Substitutions in a minibinder against a nitroreductase domain-containing protein

The target was a nitroreductase domain-containing protein from Lactobacillaceae.

Target sequence: MEFAKVLQHRRAIRHFNADPISVNTLHSIVAAAQQAPSWGDSQPWRVTIATGDTLVRIKAAHQKRAQAGVTGNAELAPTNPVWPAASRHNTQEWSTGIHHFLGAQADHLDASQATLFNAPVLVYLTIPQGSPVWSVYDLGAFGQTLMLAAADYGVDSMPAYELVKYPDIVRQFTELPADQLLVMGIALGHRQADRLNDYPAGRTDTHQILTIKD

Starting binder sequence: SPFDDNSEESKKYFKALLDIAEIAYEIGDKAALKALIKIAEKYAKKGNKNAEKTLKEVLALKYPGYFN

Folding the sequences together gives this model.
């Protein structure tokens, strides 16, 4: 796929079909993500992928807890950030836009969260405990590169706090080492036709975020 | 309805609604958030500017943590 098309195709997908992703494709996606830069080439990222029986057990435990309304306790804080004004405006525009776009189907967003988007693959991204904040920045670069590489292989993605909302569930079934901090998750799969997948996120006009000093 | 315009009573009502929505969010009461959204939506559709503002703020509480 041409790179400009990869950039256009990568967007948050909230409902996946059950089609599997081969181990060879998952390996290739992760190998491509390793081309992300890091401070001092520190490469702080570690990747744990849940499929098969592990995935089924995670989804069952997650759904039960999510449907009971249990508050999340993700390991990377804060779980309820306070946004400065420009960011607050952008989040309000997005929330309002998708709520009105979905109309009567707005409740389906919560349902998609509880089922972890019906995704056939869950990717967990971790860094060593005690890593500097720059390792979280590096993990962001790795995660974005992973999603772009997935799109190049025709694989859709959803980067989601929901995947790490209940870290005890994740640790129970993936056996993550205690010396790893669970930071973020990315669901992988192929999109199912669903209105949940049709709302394009807006972007601030480039001239509002760019200043060139010559 | 006294809530069909931008009166001081309307402003107080929708500020209280927002305060309640913030509490409902903090304690994880999704049903209360949904009910409060419906109220704000009703009066925003009637052109109430205080309801429109409150609706935007409550919706941002309901949809946190979404990446796009």
């Amino acid at each position: 796929m041409e790179f400009a098309k990869v950039l256009q195709h990568r967007r948050a997908i909230r409902h996946f079909n059950a089609d599997p992703i081969s181990v060879n494709t998952l390996h290739s996606i992760v190998a491509a993500a390793q081309q992300a830069p890091s401070w001092g080439d520190s490469q702080p990222w570690r990747v744990t992928i849940a499929t098969g029986d592990t995935l089924v057990r995670i989804k069952a435990a997650h759904q039960k807890r999510a449907q009971a309304g249990v508050t999340g306790n993700a390991e990377l804080a804060p779980t309820n950030p306070v946004w400065p004004a420009a960011s607050r405006h952008n989040t309000q525009e997005w929330s309002t836009g998708i709520h009105h776009f979905l109309g009567a189907q707005a409740d389906h967003l919560d349902a998609s969260q509880a089922t972890l988007f019906n995704a056939p693959v869950l990717v967990y991204l971790t860094i060593p405990q005690g890593s500097p904040v720059w390792s979280v920045y590096d993990l962001g670069a790795f995660g974005q590169t992973l999603m772009l590489a997935a799109a190049d292989y025709g694989v859709d993605s959803m980067p989601a706090y929901e995947l790490v909302k209940y870290p005890d569930i994740v640790r129970q079934f993936t056996e993550l080492p205690a010396d790893q901090l669970l930071v973020m998750g990315i669901a992988l799969g192929h999109r199912q036709a669903d209105r949940l997948n049709d709302y394009p996120a807006g972007r601030t006009d480039t001239h509002q975020i760019l200043t060139i000093k010559d | 309805s006294p809530f069909d315009d931008n009166s001081e009573e309307s402003k107080k009502y929708f500020k209280a609604l927002l305060d309640i929505a913030e509490i409902a969010y903090e304690i994880g009461d999704k049903a209360a958030l949904k009910a409060l959204i419906k109220i704000a939506e009703k009066y925003a559709k009637k052109g109430n500017k205080n309801a429109e503002k409150t609706l935007k703020e409550v919706l941002a509480l309901k949809y946190p943590g979404y990446f796009n």

No measurements stand behind these structures or binding outcomes; all are computed predictions.

The first mutant changed K to R at position 30, in the binder's second helix, and the predicted effect on binding was null. The lysine had only grazed target A66 and D110, and the arginine lay near the like charge of target K165. Elsewhere, binder A60 gained a backbone hydrogen bond to target S95, while binder K62 lost its salt bridge to target D107. The starting design remained the parent sequence, the best so far and the basis for the next mutant.

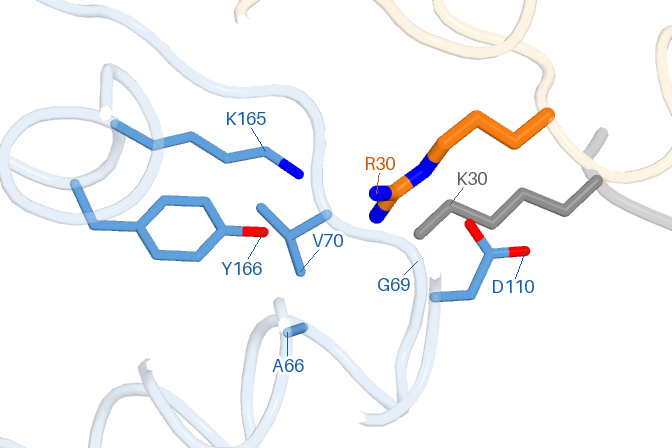
K to R at position 30, with the old side chain in gray, the new one in orange and target residues, including A66, D110 and K165, in blue. The close-ups each come from a single predicted structure, whose polar contacts are dashed; the description keeps to bonds found in a majority of the models.

The mutant with Y to L at position 63, in the third helix, was predicted to bind more weakly than the parent sequence. The tyrosine had rested against target W94, S95, H99 and L109 and hydrogen-bonded to H99. The mutant could not be placed reliably on the target, so its contacts were unknown. Leucine has neither a broad ring nor a hydroxyl, and either loss may have mattered. The tyrosine was kept.

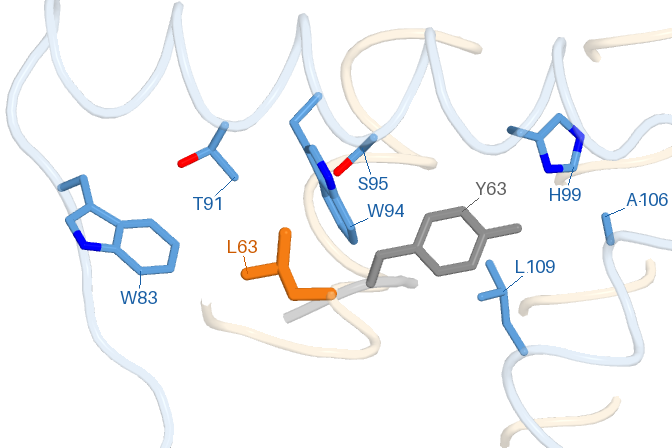
Y to L at position 63, shown with target W94, S95, H99 and L109.

The binder bearing N to I at position 68, the end of its C-terminal loop, performed like the parent sequence in the predictions. Isoleucine gave up the asparagine's hydrogen bonds to target R14 and W94, but preserved the packing on target W94 and A201 and the backbone hydrogen bond to target R203. Those surviving contacts appeared sufficient in this background. The substitution was not carried forward.

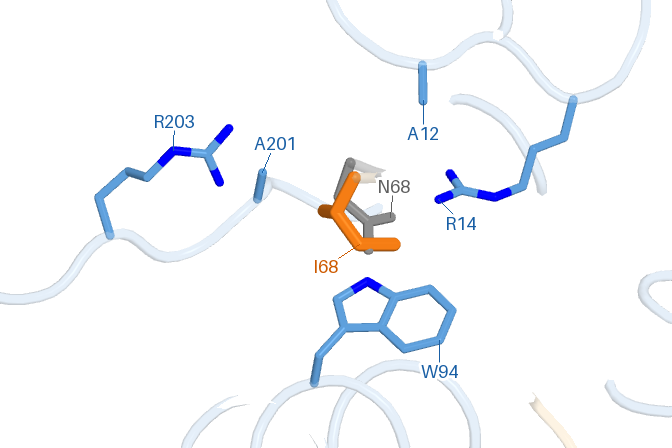
N to I at position 68, shown with target R14, W94, A201 and R203.

For K to Y at position 62, in the third helix, the model indicated improved binding. The lysine's salt bridge to target D107 gave way to a tyrosine that lay against target D110 and hydrogen-bonded to it. Binder Y25 also gained a hydrogen bond to the backbone of target P81, and binder A60 gained packing on target Q92 and a backbone hydrogen bond to target S95. Being less flexible than lysine, tyrosine may have seated the helix better while still offering a donor to an acidic surface. This mutant became the parent sequence.

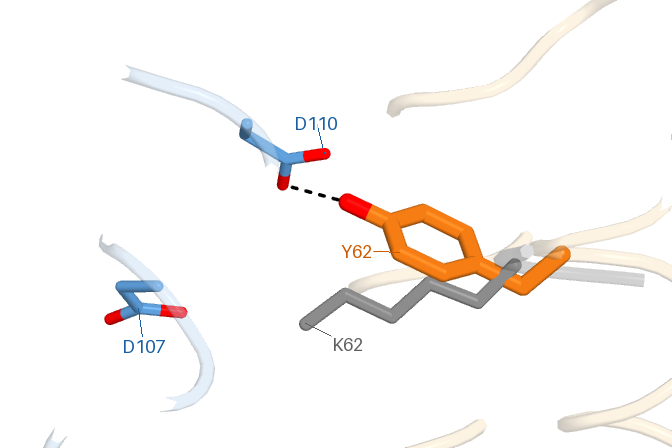
K to Y at position 62, shown with target D107 and D110.

The next mutant combined Y to F at position 63, F to L at position 67 and N to I at position 68, and the predicted effect was unfavorable. Binder F63 still touched target W94, S95 and L109 but lost both packing and hydrogen bonding with H99. In the terminal loop, binder L67 stayed against target P159 and M184 but lost the backbone hydrogen bond to R14. Binder I68 kept its packing and none of the asparagine's hydrogen bonds. The combined loss of polar contacts was a plausible cause, though no single substitution could be blamed, and all three were dropped.

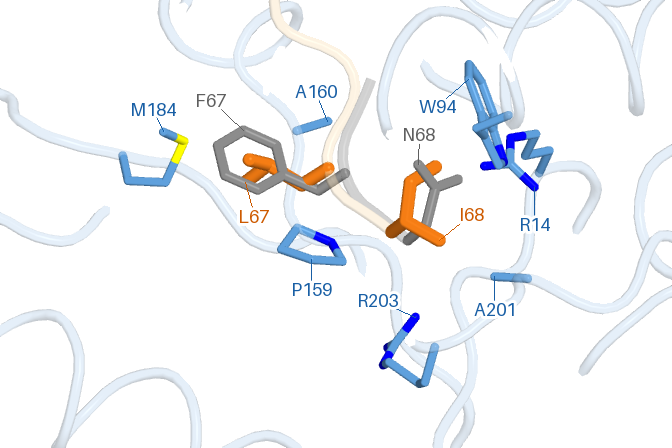
N to I at position 68 and F to L at position 67, shown with target R14, W94, P159 and M184.

A mutant with K to M at position 30, L to F at position 59 and N to T at position 68 was computed to bind more weakly than the parent sequence. Binder M30 made no lasting contact, where lysine had brushed target D110. Binder F59, in the third helix, extended the leucine's packing on target H99 to S95 and T96. It also made a backbone hydrogen bond to S95, while binder A60 lost its own. Binder T68 lacked the hydrogen bonds to target R14 and W94. The added packing evidently did not offset the other changes, and the mutant was set aside.

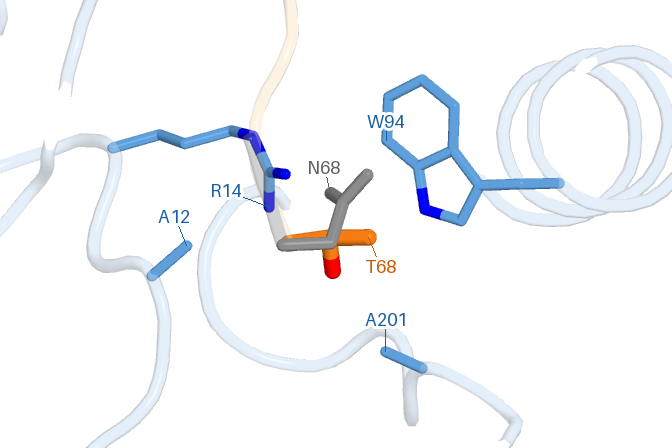
N to T at position 68, shown with target R14, W94 and A201.

The binder bearing N to E at position 68 matched the parent sequence in predicted binding. Glutamate turned the hydrogen bond with target R14 into a salt bridge and retained the contacts with target W94, A201 and R203. Charged groups must shed water to pair, which may explain the lack of gain. The parent sequence stayed as it was.

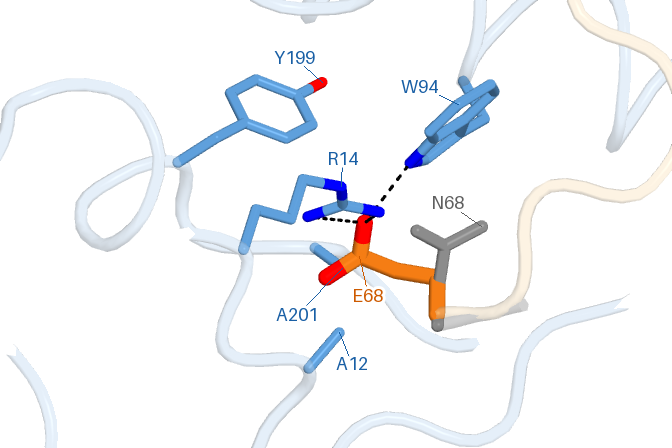
N to E at position 68, shown with target R14, W94 and A201.

For G to E at position 65, in the terminal loop, modelled binding was unaltered. Glycine had scarcely reached target Y161, whereas glutamate lay against it. The site had room for a side chain, but filling it brought no evident benefit, and the glycine stayed.

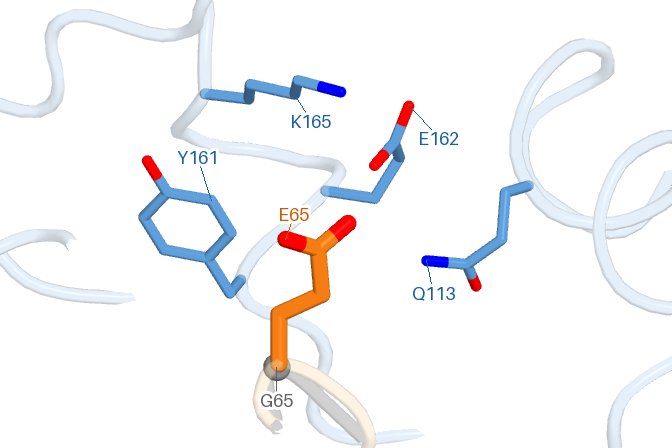
G to E at position 65, shown with target Y161, E162 and K165.

Together, K to R at position 30, Y to M at position 66 and N to E at position 68 had a favorable predicted effect. Binder R30 formed a salt bridge with target D110, which the lysine had only skimmed, and binder E68 formed one with target R14. In the loop, binder M66 preserved the tyrosine's packing on target W94, L109 and Q113, and binder L59 gained contact with target S95.

R30 and E68 had each been neutral alone, although R30 was tested before Y62 was present, and M66 was never tested alone. The gain could therefore be credited only to the set, which passed whole into the new parent sequence.

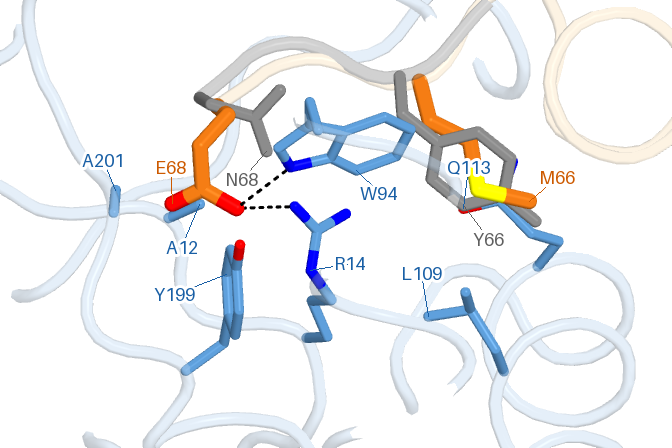
N to E at position 68 and Y to M at position 66, shown with target R14, W94, L109 and Q113.

The mutant with P to D at position 64, just past the third helix, was predicted to bind far more strongly than the parent sequence. Proline had made no persistent contact, and aspartate only brushed target P81 and W83, so direct contacts did not explain so large a gain. Elsewhere, binder R30 gained packing and binder K34 a salt bridge with target D110, and binder Y63 reached target I98. Binder K56, Y62 and M66 lost packing on target T96, D110 and L109, respectively. Replacing the rigid proline may have let the helix and loop settle differently. This mutant became the parent sequence.

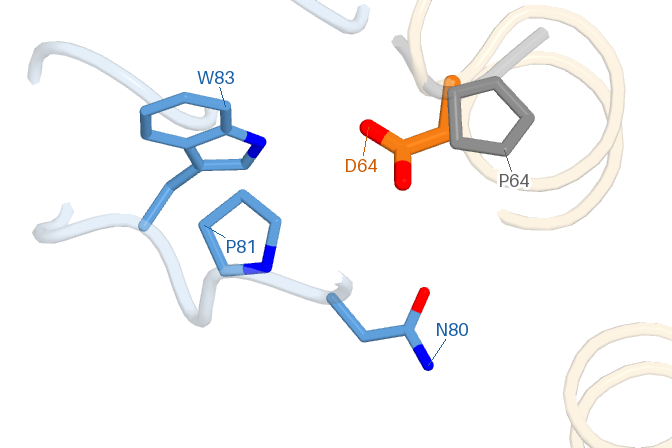
P to D at position 64, shown with target N80, P81 and W83.

In this new background, the binder bearing G to E at position 65 was predicted to perform like the parent sequence. In place of glycine's faint contact, glutamate leaned on target Y161, hydrogen-bonded to target N80 and formed a salt bridge with target K165. It also approached target E162, whose like charge may have offset these additions. The glycine was again retained.

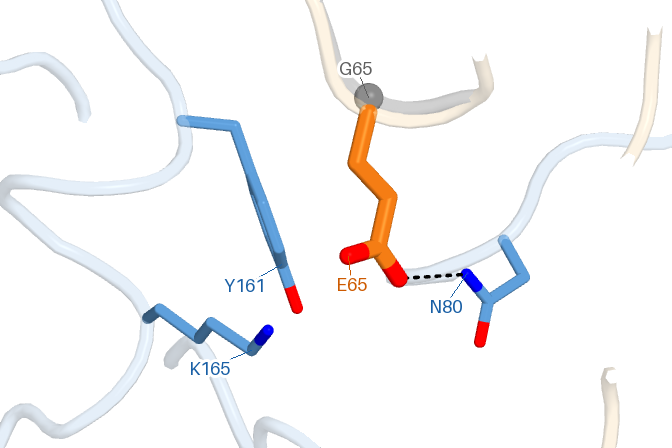
G to E at position 65, shown with target N80, Y161 and K165.

For E to M at position 68, the model indicated impaired binding. Methionine added packing on target Y199, and binder I27 gained a backbone hydrogen bond to target T71, but the salt bridge to target R14 and the hydrogen bond to target W94 disappeared. Since isoleucine had earlier replaced asparagine without penalty, the value of these polar contacts may have depended on the background, or methionine may simply have fitted less well. The glutamate was kept.

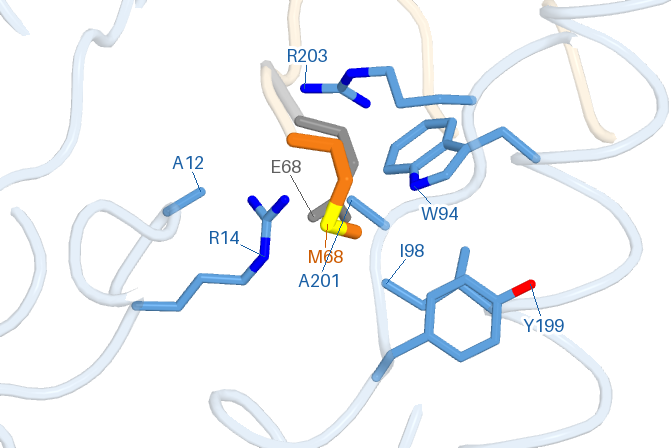
E to M at position 68, shown with target R14, W94, Y199 and A201.

The predicted effect of combining A to T at position 60, Y to K at position 62 and Y to H at position 63 was unfavorable. Binder T60 only grazed target T91, Q92 and S95, losing the alanine's packing and backbone hydrogen bond. Binder K62 exchanged the hydrogen bond to target D110 for a salt bridge, while binder K34 lost its bridge and R30 its packing there. Binder H63 hydrogen-bonded to target S95 but no longer reached I98 or H99. Binder E68 lost its backbone bond to target R203, although binder K56 and M66 regained packing. The third helix probably sat less well, but the causes could not be separated, and the mutant was discarded.

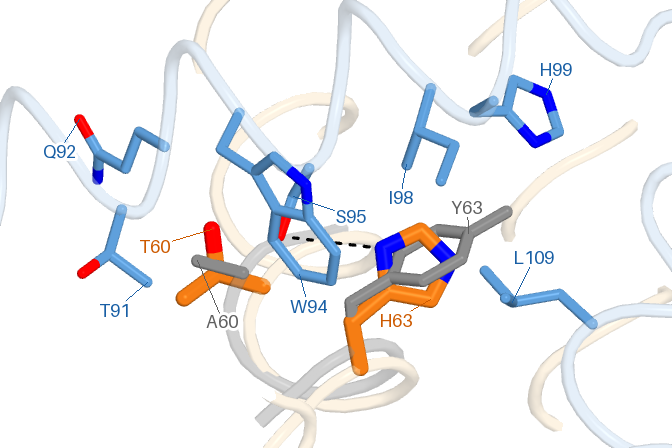
Y to H at position 63 and A to T at position 60, shown with target Q92, W94, S95 and H99.

The mutant with F to D at position 3, in the N-terminal loop, was expected to bind about as strongly as the parent sequence. Neither residue held a contact with the target, consistent with so different a side chain mattering little. Binder I27 gained a backbone hydrogen bond to target T71 and binder M66 touched target L109, without evident benefit. The substitution was not adopted.

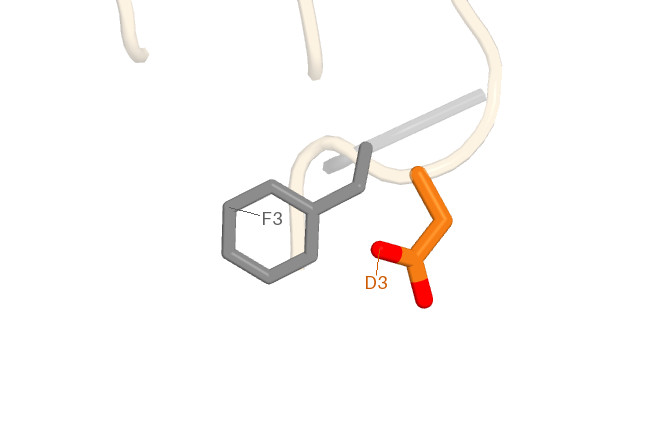
F to D at position 3, with no target residue near enough to be drawn.

The binder bearing E to Y at position 22, in the first helix, performed like the parent sequence in the calculations. Neither side chain engaged the target in a sustained way, so the new ring apparently had no partner there. The glutamate remained.

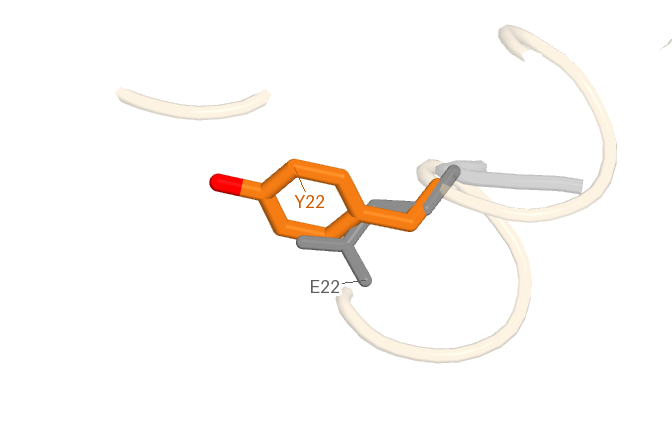
E to Y at position 22, with no target residue close enough to appear.

The best design overall was the mutant that introduced P to D at position 64, which also carried R30, Y62, M66 and E68. It had a confidently modelled interface and was predicted to bind far better than the starting design.

Final binder sequence: SPFDDNSEESKKYFKALLDIAEIAYEIGDRAALKALIKIAEKYAKKGNKNAEKTLKEVLALYYDGMFE

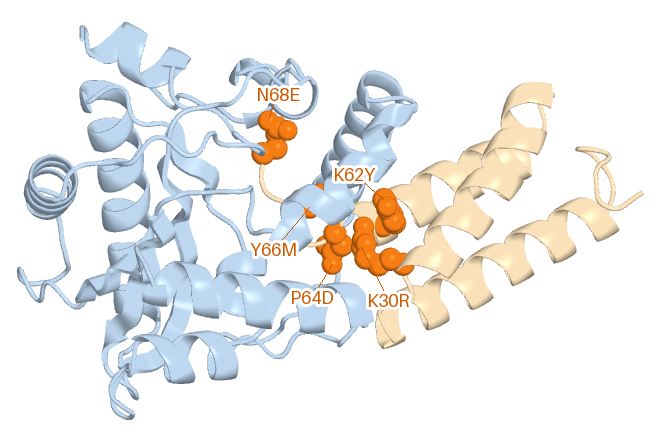
The final complex, with the target in pale blue, the binder in pale orange and the side chains that differ from the start as orange spheres.

The predictions favored an interface centered on the binder's third helix and terminal loop. Tyrosine suited position 63, where it lay against target W94, S95, I98, H99 and L109 and hydrogen-bonded to H99, with binder L59 and the small A60 packed nearby. Target D110 was met by a hydrogen-bonding tyrosine at position 62 and positive side chains at positions 30 and 34. In the loop, the predictions strongly preferred aspartate to proline at position 64, accompanied by hydrophobic residues at positions 66 and 67 and a glutamate at position 68 facing target R14. Binder Y25 and E41 touched target N80 and H99, respectively, but were never varied.

The predictions disfavored leucine at position 63, methionine in place of binder E68, and the combinations that cut position 63 off from target H99. They offered no reward for glutamate's extra contacts at position 65, or for the substitutions tried away from the interface at positions 3 and 22.